# Designing a minibinder against a MarR family protein

How does a binder grip a surface that offers so little side chain to hold? This site on a MarR family protein from Actinomycetes centres on a helix rich in alanine and threonine, beside strands that present isoleucine and methionine. Charged residues lie along its edges. A binder has to cover the shallow nonpolar surface while accommodating those charges.

The target sequence is: MIAFGTQLVGRTEKALNALLLQELAGTGLDEHRWIALTLTTAGGDDVTGRIARALRVDRATATARLAELAASGLVRIDGPEMVATPRGVALRDRIVAAIGRITADLWGDLPADDLAVAGDVLRTVLSRAEVALAAR

The starting design, a helical minibinder of 94 residues, is: SEDEEIDSMSDEELIMRLVRAAFELRDRAAEEGDEEASDEAQEVLPEVIAFAVKWAESSGDLSELKEILRELSSDDSNPRAAVRSVRRLLRRLR

Folding the sequences together gives this model.
């Protein structure tokens, strides 16, 4: 049995991420195109720049992800920008719903007090880790 | 000139222009009623984008992307010929 700590949290995160990637595999999207579609659907100014920052890539690479979504009919050119098509919005919404069902299955029957305690612990550790990273 | 404009494009602008030109070629083929050219343009669009993506992710020479853009943007007004030219170019560059 793995004691609660960094190793258990890391294995849990990897398992949860694998479930997300499994849902994406049926859609034809990888994680980067999923993030690009999500940000494009949200809209707003400079979608390309926000994608670049989210993925930690340059603007040309973010534009390449948008071009891939355009080839799939999930976004379209609207003047100087890309916007999500109705198919793109529908796909994003289906993935969000699927993620929501997985989350409910994994977490939904756990006692609220247990979840609150775990959340407080993880927020504390995350805050300390962020401070330690900033000091380096 | 158009050649000077293409030569000065950033990678981001070049990718966007390739996407736009590919969709416009498909639309021109449809407007002319050439169903075969329209179908071929639809097949070429993903290949053009896949090629552009690979170049955006590597330190390759941009001249190939610019050449594709010139072919997609040709003023010849013959969508069938333009699609065929781009497909031949993509095969050579692989």
């Amino acid at each position: 049995m793995i004691a609660f700590g960094t190793q258990l949290v890391g294995r849990t995160e990897k398992a949860l991420n694998a479930l997300l990637l499994q849902e994406l595999a049926g859609t034809g999207l990888d994680e980067h195109r999923w993030i690009a579609l999500t940000l494009t659907t949200a809209g707003g100014d400079d979608v390309t720049g926000r994608i670049a920052r989210a993925l930690r890539v340059d603007r040309a690479t973010a534009t390449a992800r948008l071009a891939e979504l355009a080839a799939s009919g999930l976004v379209r050119i609207d003047g100087p920008e890309m916007v999500a098509t109705p198919r793109g919005v529908a796909l994003r919404d289906r993935i969000v719903a699927a993620i929501g069902r997985i989350t409910a299955d994994l977490w939904g029957d756990l006692p609220a007090d247990d979840l609150a305690v775990a959340g407080d612990v993880l927020r504390t550790v995350l805050s300390r880790a962020e401070v330690a990273l900033a000091a380096r | 000139s158009e050649d000077e404009e293409i030569d000065s494009m950033s990678d981001e602008e070049l990718i966007m222009r390739l996407v736009r030109a590919a969709f416009e070629l498909r639309d021109r083929a449809a407007e002319e009623g050439d169903e075969e050219a329209s179908d071929e343009a639809q097949e070429v669009l993903p290949e053009v984008i896949a090629f552009a993506v690979k170049w955006a992710e590597s330190s390759g020479d941009l001249s190939e992307l610019k050449e594709i853009l010139r072919e997609l943007s040709s003023d010849d007004s013959n969508p069938r010929a333009a699609v065929r030219s781009v497909r031949r170019l993509l095969r050579r560059l692989r």

All structures and binding effects here are inferred by computation, not observed in experiments.

The binder's second helix carries E12, I15, M16, V19, R20 and F23, which together reach the target's R59, T63, A67, A70, I77, G79 and M82. Its third helix sets I49, V53 and E57 along the target helix. Mutations always refer to the binder, and each variant is built on and compared with the current lead, initially the starting design.

## E12R, V19K and R20E

With E12R, V19K and R20E, predicted binding is greatly reduced. No reliable complex emerges, so any explanation must come from the lead's contacts. The binder's E12 forms a salt bridge with target R59, which an arginine would be expected to repel. V19K puts a charge against the target's nonpolar A67 and I77, and R20E removes the hydrogen bond donor for the backbone of target G79.

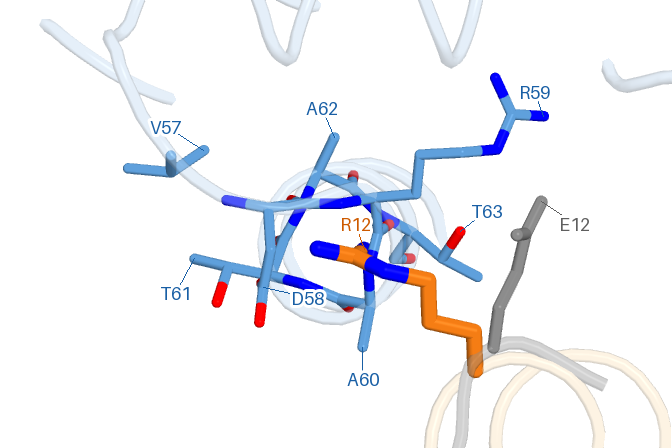
E12R near target D58, R59 and T63, overlaid on the lead's pose, with the old side chain gray, the new one orange and target residues blue. Throughout, dashed lines are the polar contacts of just the one model drawn; the text counts only contacts that most of the models share.

## E12Y, V19Q and V53I

Combining E12Y, V19Q and V53I gives a far poorer predicted binder, with no dependable placement on the target. Tyrosine cannot keep the salt bridge to target R59, and glutamine brings a polar amide to a nonpolar patch. Isoleucine adds bulk where the binder's V53 already meets target A64 and E68. Any of these could contribute.

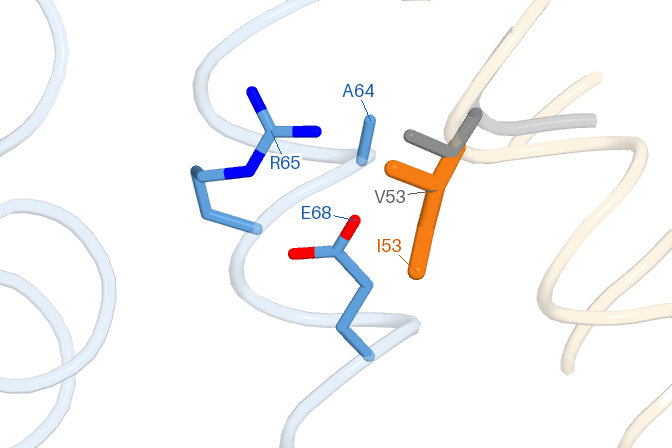
V53I beside target A64, R65 and E68, overlaid on the lead's pose.

## M16Q, V53I and E57R

The variant with M16Q, V53I and E57R is predicted to bind much worse, and its position is uncertain. The binder's M16 rests against target T63 and M82, where glutamine offers similar length but less hydrophobic surface. E57R replaces a salt bridge to target R65 with a pair of like charges. These accompanying changes leave the effect of V53I unresolved.

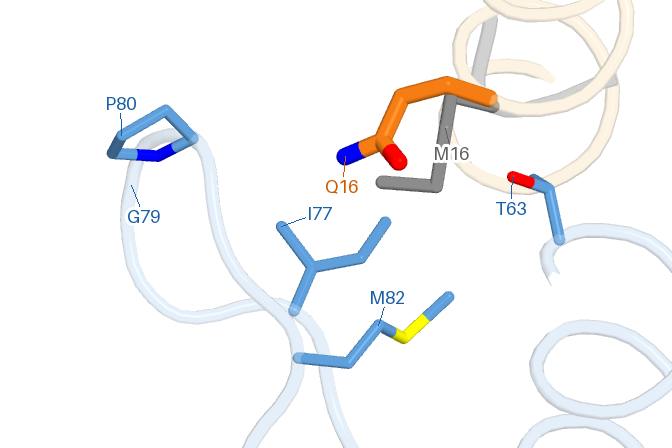
M16Q near target T63, I77 and M82, overlaid on the lead's pose.

## F23L, V53K and E57M

Together, F23L, V53K and E57M are predicted to be severely damaging. The complex is too uncertain to read. Leucine has less reach than the ring that covers target A70, and methionine gives up the charge pairing with target R65. Lysine might pair with target E68, but it would also crowd the space over A64.

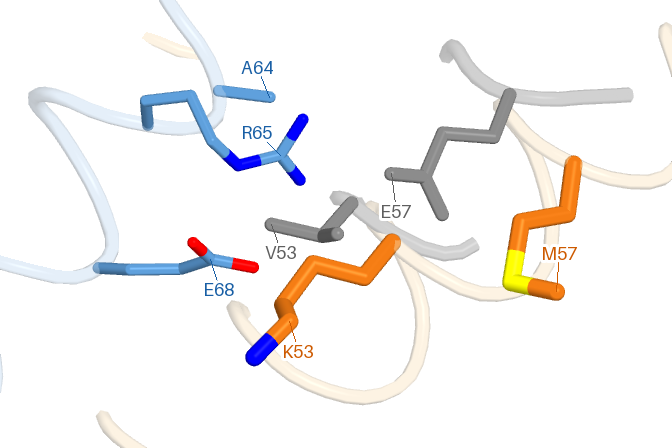
V53K and E57M beside target A64, R65 and E68, overlaid on the lead's pose.

## R20A, I49V and S63E

Predicted binding falls sharply with R20A, I49V and S63E, and no trustworthy arrangement is found. Alanine removes most of the side chain that touches target I77 and hydrogen bonds to G79. Valine trims the binder's contact residue over target A67 and A71, while the binder's S63 has no stable contact to lose. The individual contributions cannot be separated.

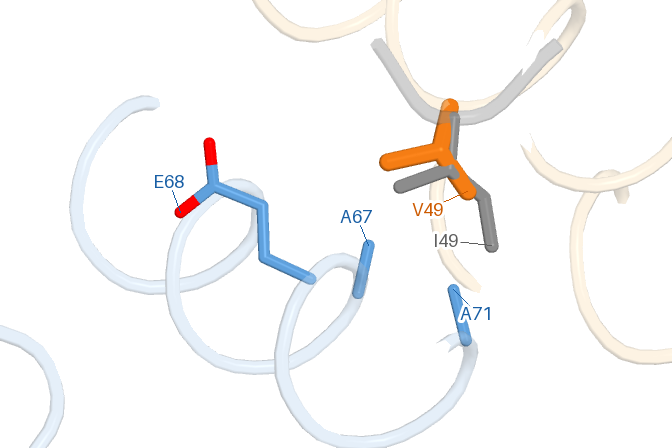
I49V beside target A67, E68 and A71.

## R20K and L45M

The pair R20K and L45M makes a much poorer predicted binder, again without a well-defined complex. Both mutations are conservative, and the binder's L45 has no steady partner in this lead. Lysine keeps the charge but lacks arginine's guanidinium group, so it may not reproduce the hydrogen bond to target G79. The contacts explain little of so large a drop.

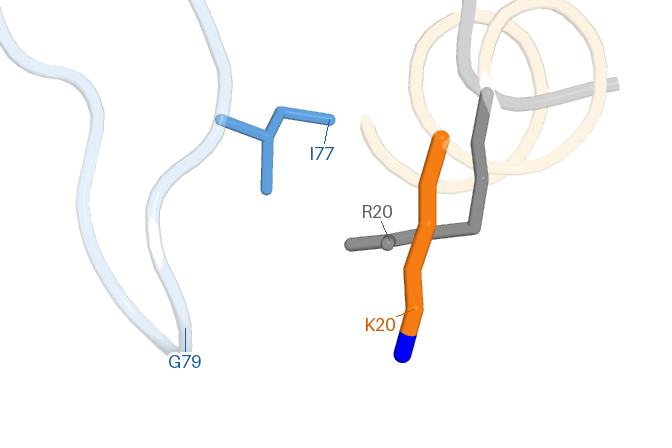
R20K near target I77 and G79.

## F23V and V53Y

F23V with V53Y is predicted to bind far worse. The binder's placement is unreliable, but the size changes suggest a poor fit: valine may fall short of target A70, while tyrosine needs much more room over target A64 and E68. Simple hydrophobicity says little about whether a side chain fills its space.

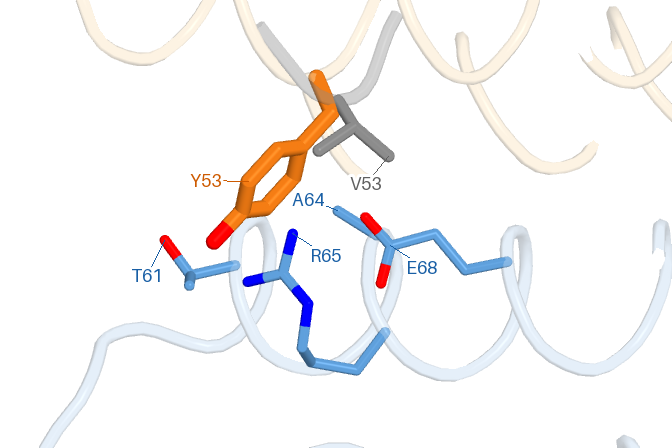
V53Y near target T61, A64, R65 and E68, overlaid on the lead's pose.

## D11E, E12K and F23H

Predicted binding is strongly reduced by D11E, E12K and F23H, which yield no credible complex. The binder's D11 only grazes target A60, so lengthening it disturbs little existing contact. The likelier liabilities are a lysine facing target R59 and a smaller, more polar ring over target A70.

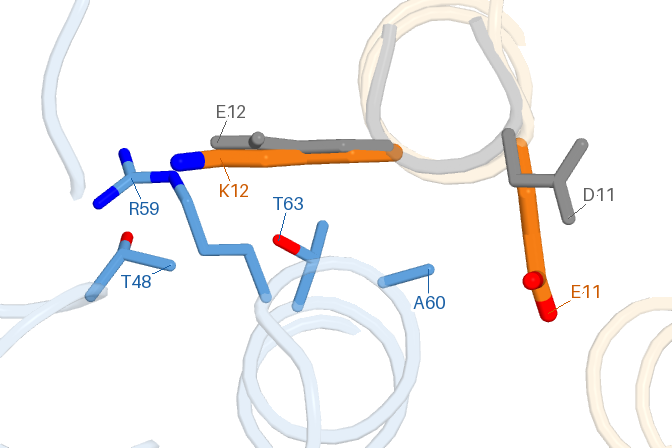
E12K and D11E near target R59, A60 and T63, overlaid on the lead's pose.

## R20K, I49V and V53Y

The combination of R20K, I49V and V53Y is predicted to be very damaging, leaving the binding mode undetermined. It alters the hydrogen bond donor for target G79 and shortens the side chain over target A67 and A71. It also repeats the tyrosine over target A64, where crowding is plausible but unproven.

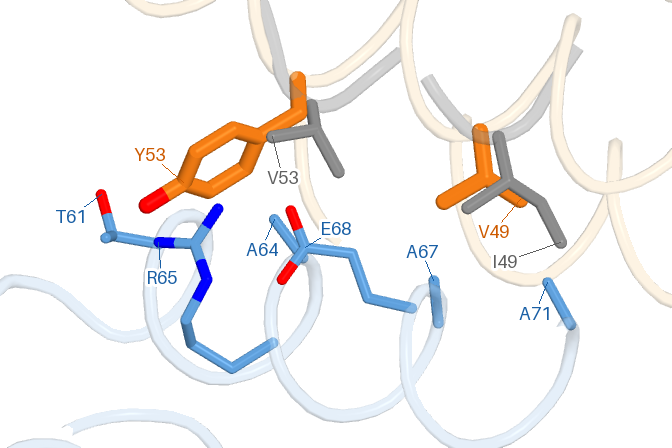
I49V and V53Y along target A64, A67, E68 and A71, overlaid on the lead's pose.

## M16F, I49V and E67Q

With M16F, I49V and E67Q, predicted binding is greatly improved, and this variant becomes the current lead. Where the binder's M16 touched target T63 and M82, F16 lies against I77, P80, E81 and M82. A broad, rigid ring plausibly suits this patch of strand and loop.

The binder's V49 keeps target A67 and A71 and adds E68, and its L45 now reaches target A71. Its R20 loses the hydrogen bond to target G79, and position 67 stays out of steady contact. F16 is a tempting explanation, but no variant isolates it. I49V has also appeared in variants with poor predictions, so context matters.

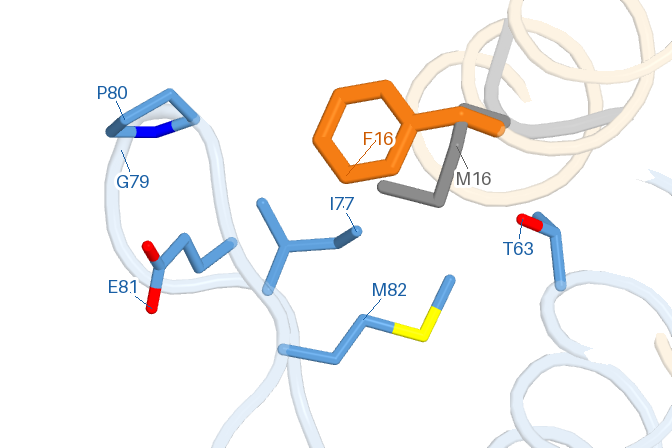
M16F among target T63, I77, P80, E81 and M82.

## R20K and A37L

R20K with A37L gives a better predicted binder and takes over as the current lead. Lysine keeps arginine's contact with target I77, and neither residue at binder position 37 steadily touches the target. The binder's I15 shifts from target A64 to A60. Its D11 also settles against A60, although this brings it near the like charge of target D58.

These small shifts do not clearly explain the gain. R20K may be easier to accept here than before because the hydrogen bond to target G79 is already gone.

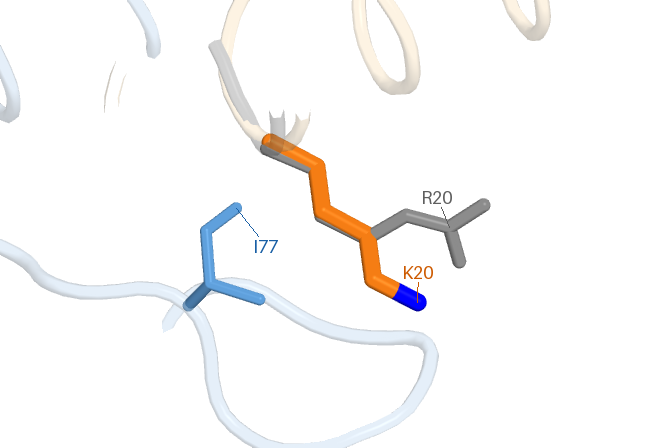
R20K beside target I77.

## R17E, L45F and P46R

The set R17E, L45F and P46R is predicted to bind worse. The binder's F45 extends from target A71 to A70, and its F23 gains target R76. However, R46 loses proline's light touch on target A71, and the binder's D11 withdraws from target A60 and D58. Position 17 has no stable target contact either way. The cause is unclear, but added contacts evidently do not guarantee a better prediction.

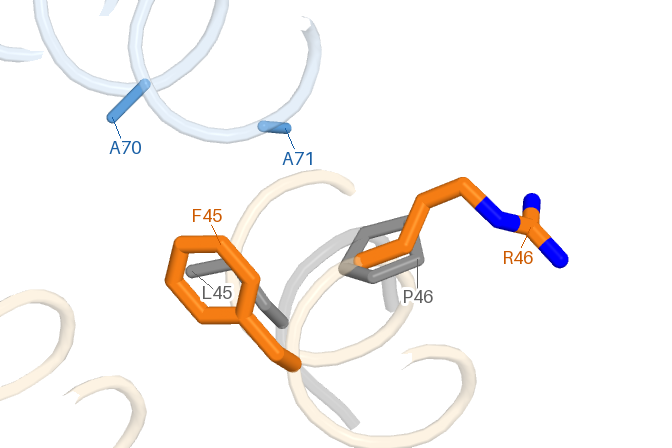
L45F and P46R near target A70 and A71.

## F16N and V49M

F16N and V49M together reduce predicted binding drastically, and the complex is no longer well defined. Asparagine is small and polar, a poor substitute for a ring spread over target I77, P80 and M82. Methionine may be too long for the close approach to target A67 and A71.

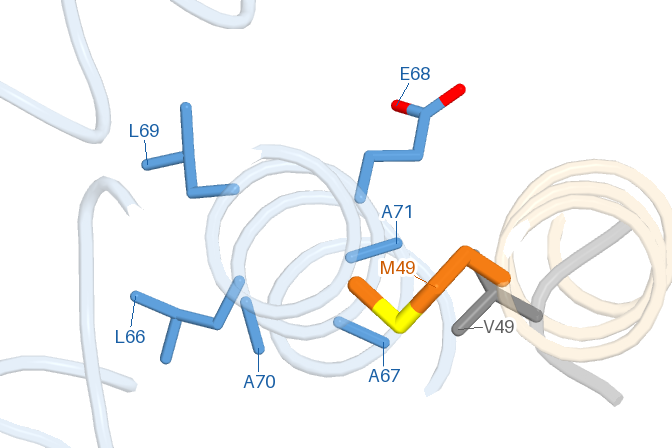
V49M beside target A67, E68 and A71, overlaid on the lead's pose.

## L45M and K54R

L45M and K54R are predicted to be tolerated, with no clear gain, so the lead stands. Methionine keeps leucine's contact with target A71, and binder position 54 remains without a steady partner. The binder's F23 loses target I77 at no evident cost. L45M is therefore acceptable in this background, despite the earlier result alongside R20K in the starting design.

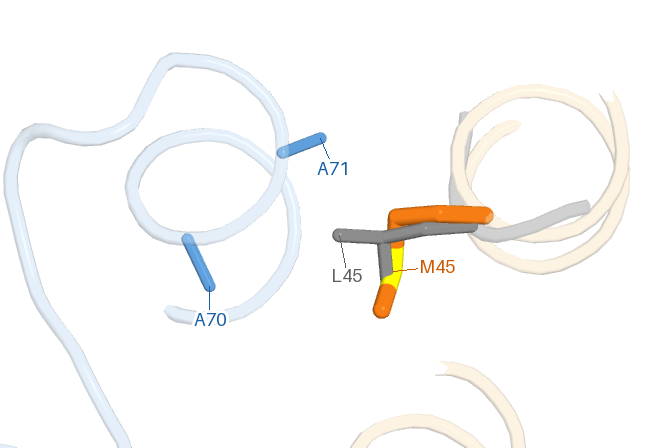
L45M near target A70 and A71.

## E12L, I15V and V49Y

A far poorer predicted binder results from E12L, I15V and V49Y, with no reliable docking. Leucine forfeits the salt bridge to target R59, and valine shortens the side chain over target A60 and T63. Tyrosine brings a large ring to the flat surface at target A67 and A71, where it might hold the helices apart.

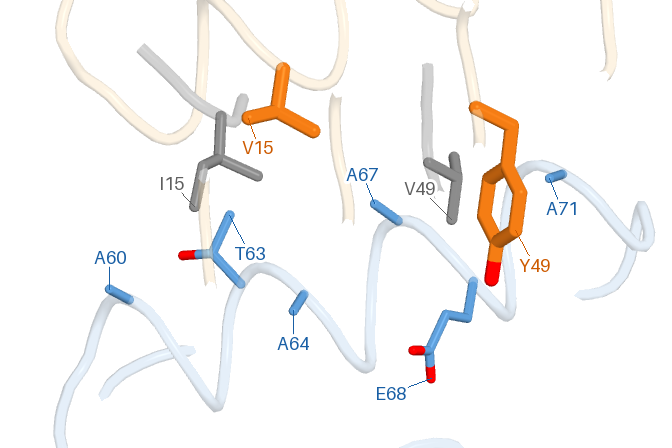
V49Y and I15V along target A60, T63, A67, E68 and A71.

## I15V, F16H and A56T

The variant with I15V, F16H and A56T is predicted to bind much worse, and its orientation is uncertain. Histidine keeps a ring near target I77 and M82, but a polar one, suggesting that aromatic character alone may not suffice. Valine again offers less to target A60 and T63, while threonine adds a branch where the binder's A56 meets target T61.

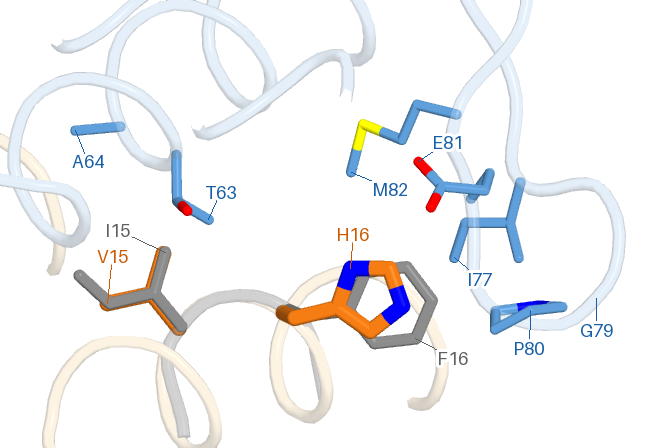
F16H and I15V near target T63, I77, P80 and M82.

## D39R and S59R

Predicted binding is essentially unchanged by D39R and S59R, and neither is carried forward. Binder position 39 makes no steady contact before or after. The new arginine in the binder's loop, at position 59, forms a salt bridge with target D58 and a hydrogen bond to target T61, where serine had no stable partner. Exposed polar pairs compete with water, which may explain the lack of net benefit.

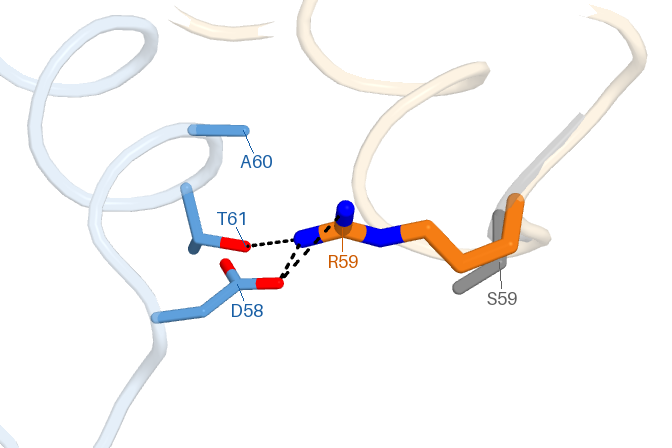
S59R near target D58, A60 and T61.

## D11A, F16I and K20A

D11A, F16I and K20A are predicted to be tolerated as a group, and the lead is retained. The binder's A11 removes the like charge near target D58 and only brushes A60, while its A20 scarcely reaches target I77. Isoleucine gives up the ring's patch around target P80 and M82 and meets T63 instead.

The binder's E12 shifts its nonpolar contact from target R59 to T63 while keeping the salt bridge. Its F23 loses target I77, and its V49 loses target A71. Relief of charge repulsion may offset these losses. In this setting, position 16 does not require a ring.

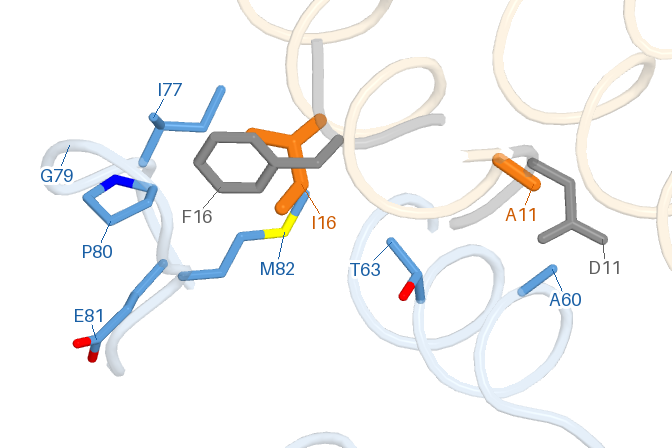
F16I and D11A near target A60, T63, I77, P80 and M82.

## The resulting design

The best design is the lead obtained with R20K and A37L, which also carries M16F, I49V and E67Q. It is predicted to bind far better than the starting design, and its interface is modelled with confidence.

Its sequence is: SEDEEIDSMSDEELIFRLVKAAFELRDRAAEEGDEELSDEAQEVLPEVVAFAVKWAESSGDLSELKQILRELSSDDSNPRAAVRSVRRLLRRLR

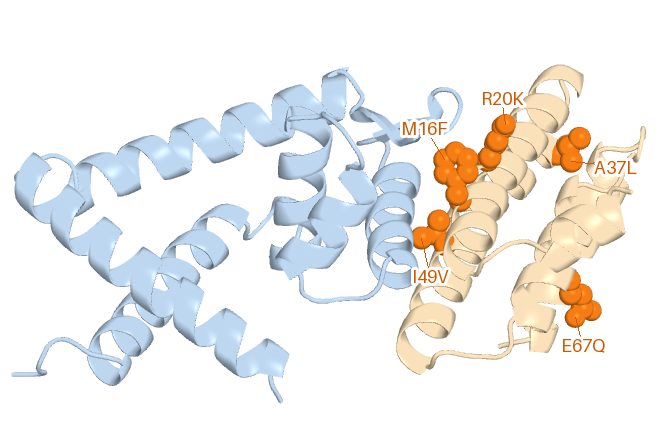
The whole final complex, with the target pale blue, the binder pale orange and side chains that differ from the start as orange spheres.

## What this target wants from a binder

The predictions favor closely fitted nonpolar side chains on the binder's second and third helices. Because mutations always came in groups, preferences at single positions remain inferences.

On the second helix, they favor a hydrophobic residue at position 16. Phenylalanine covers target I77, P80, E81 and M82 in the best design, and isoleucine is tolerated in one combination. Around it, I15 covers target A60 and T63, V19 meets target A67 and M82, and F23 spans target A70 and I77. Every variant that replaces the binder's E12 fares far worse in prediction, consistent with keeping an acid opposite target R59.

On the third helix, the predictions favor compact side chains: V49 over target A67, E68 and A71, V53 over target A64 and E68, and A56 against target T61. Leucine or methionine serves at binder position 45. In the later leads, position 20 accepts lysine or alanine without needing a hydrogen bond to target G79.

The predictions argue against polar residues at binder positions 16 and 19, smaller side chains at 15 and 23, long or bulky ones at 49 and 53, and a positive charge facing target R59. An extra salt bridge at the rim brings no clear predicted gain, so the fit over the nonpolar centre deserves attention first.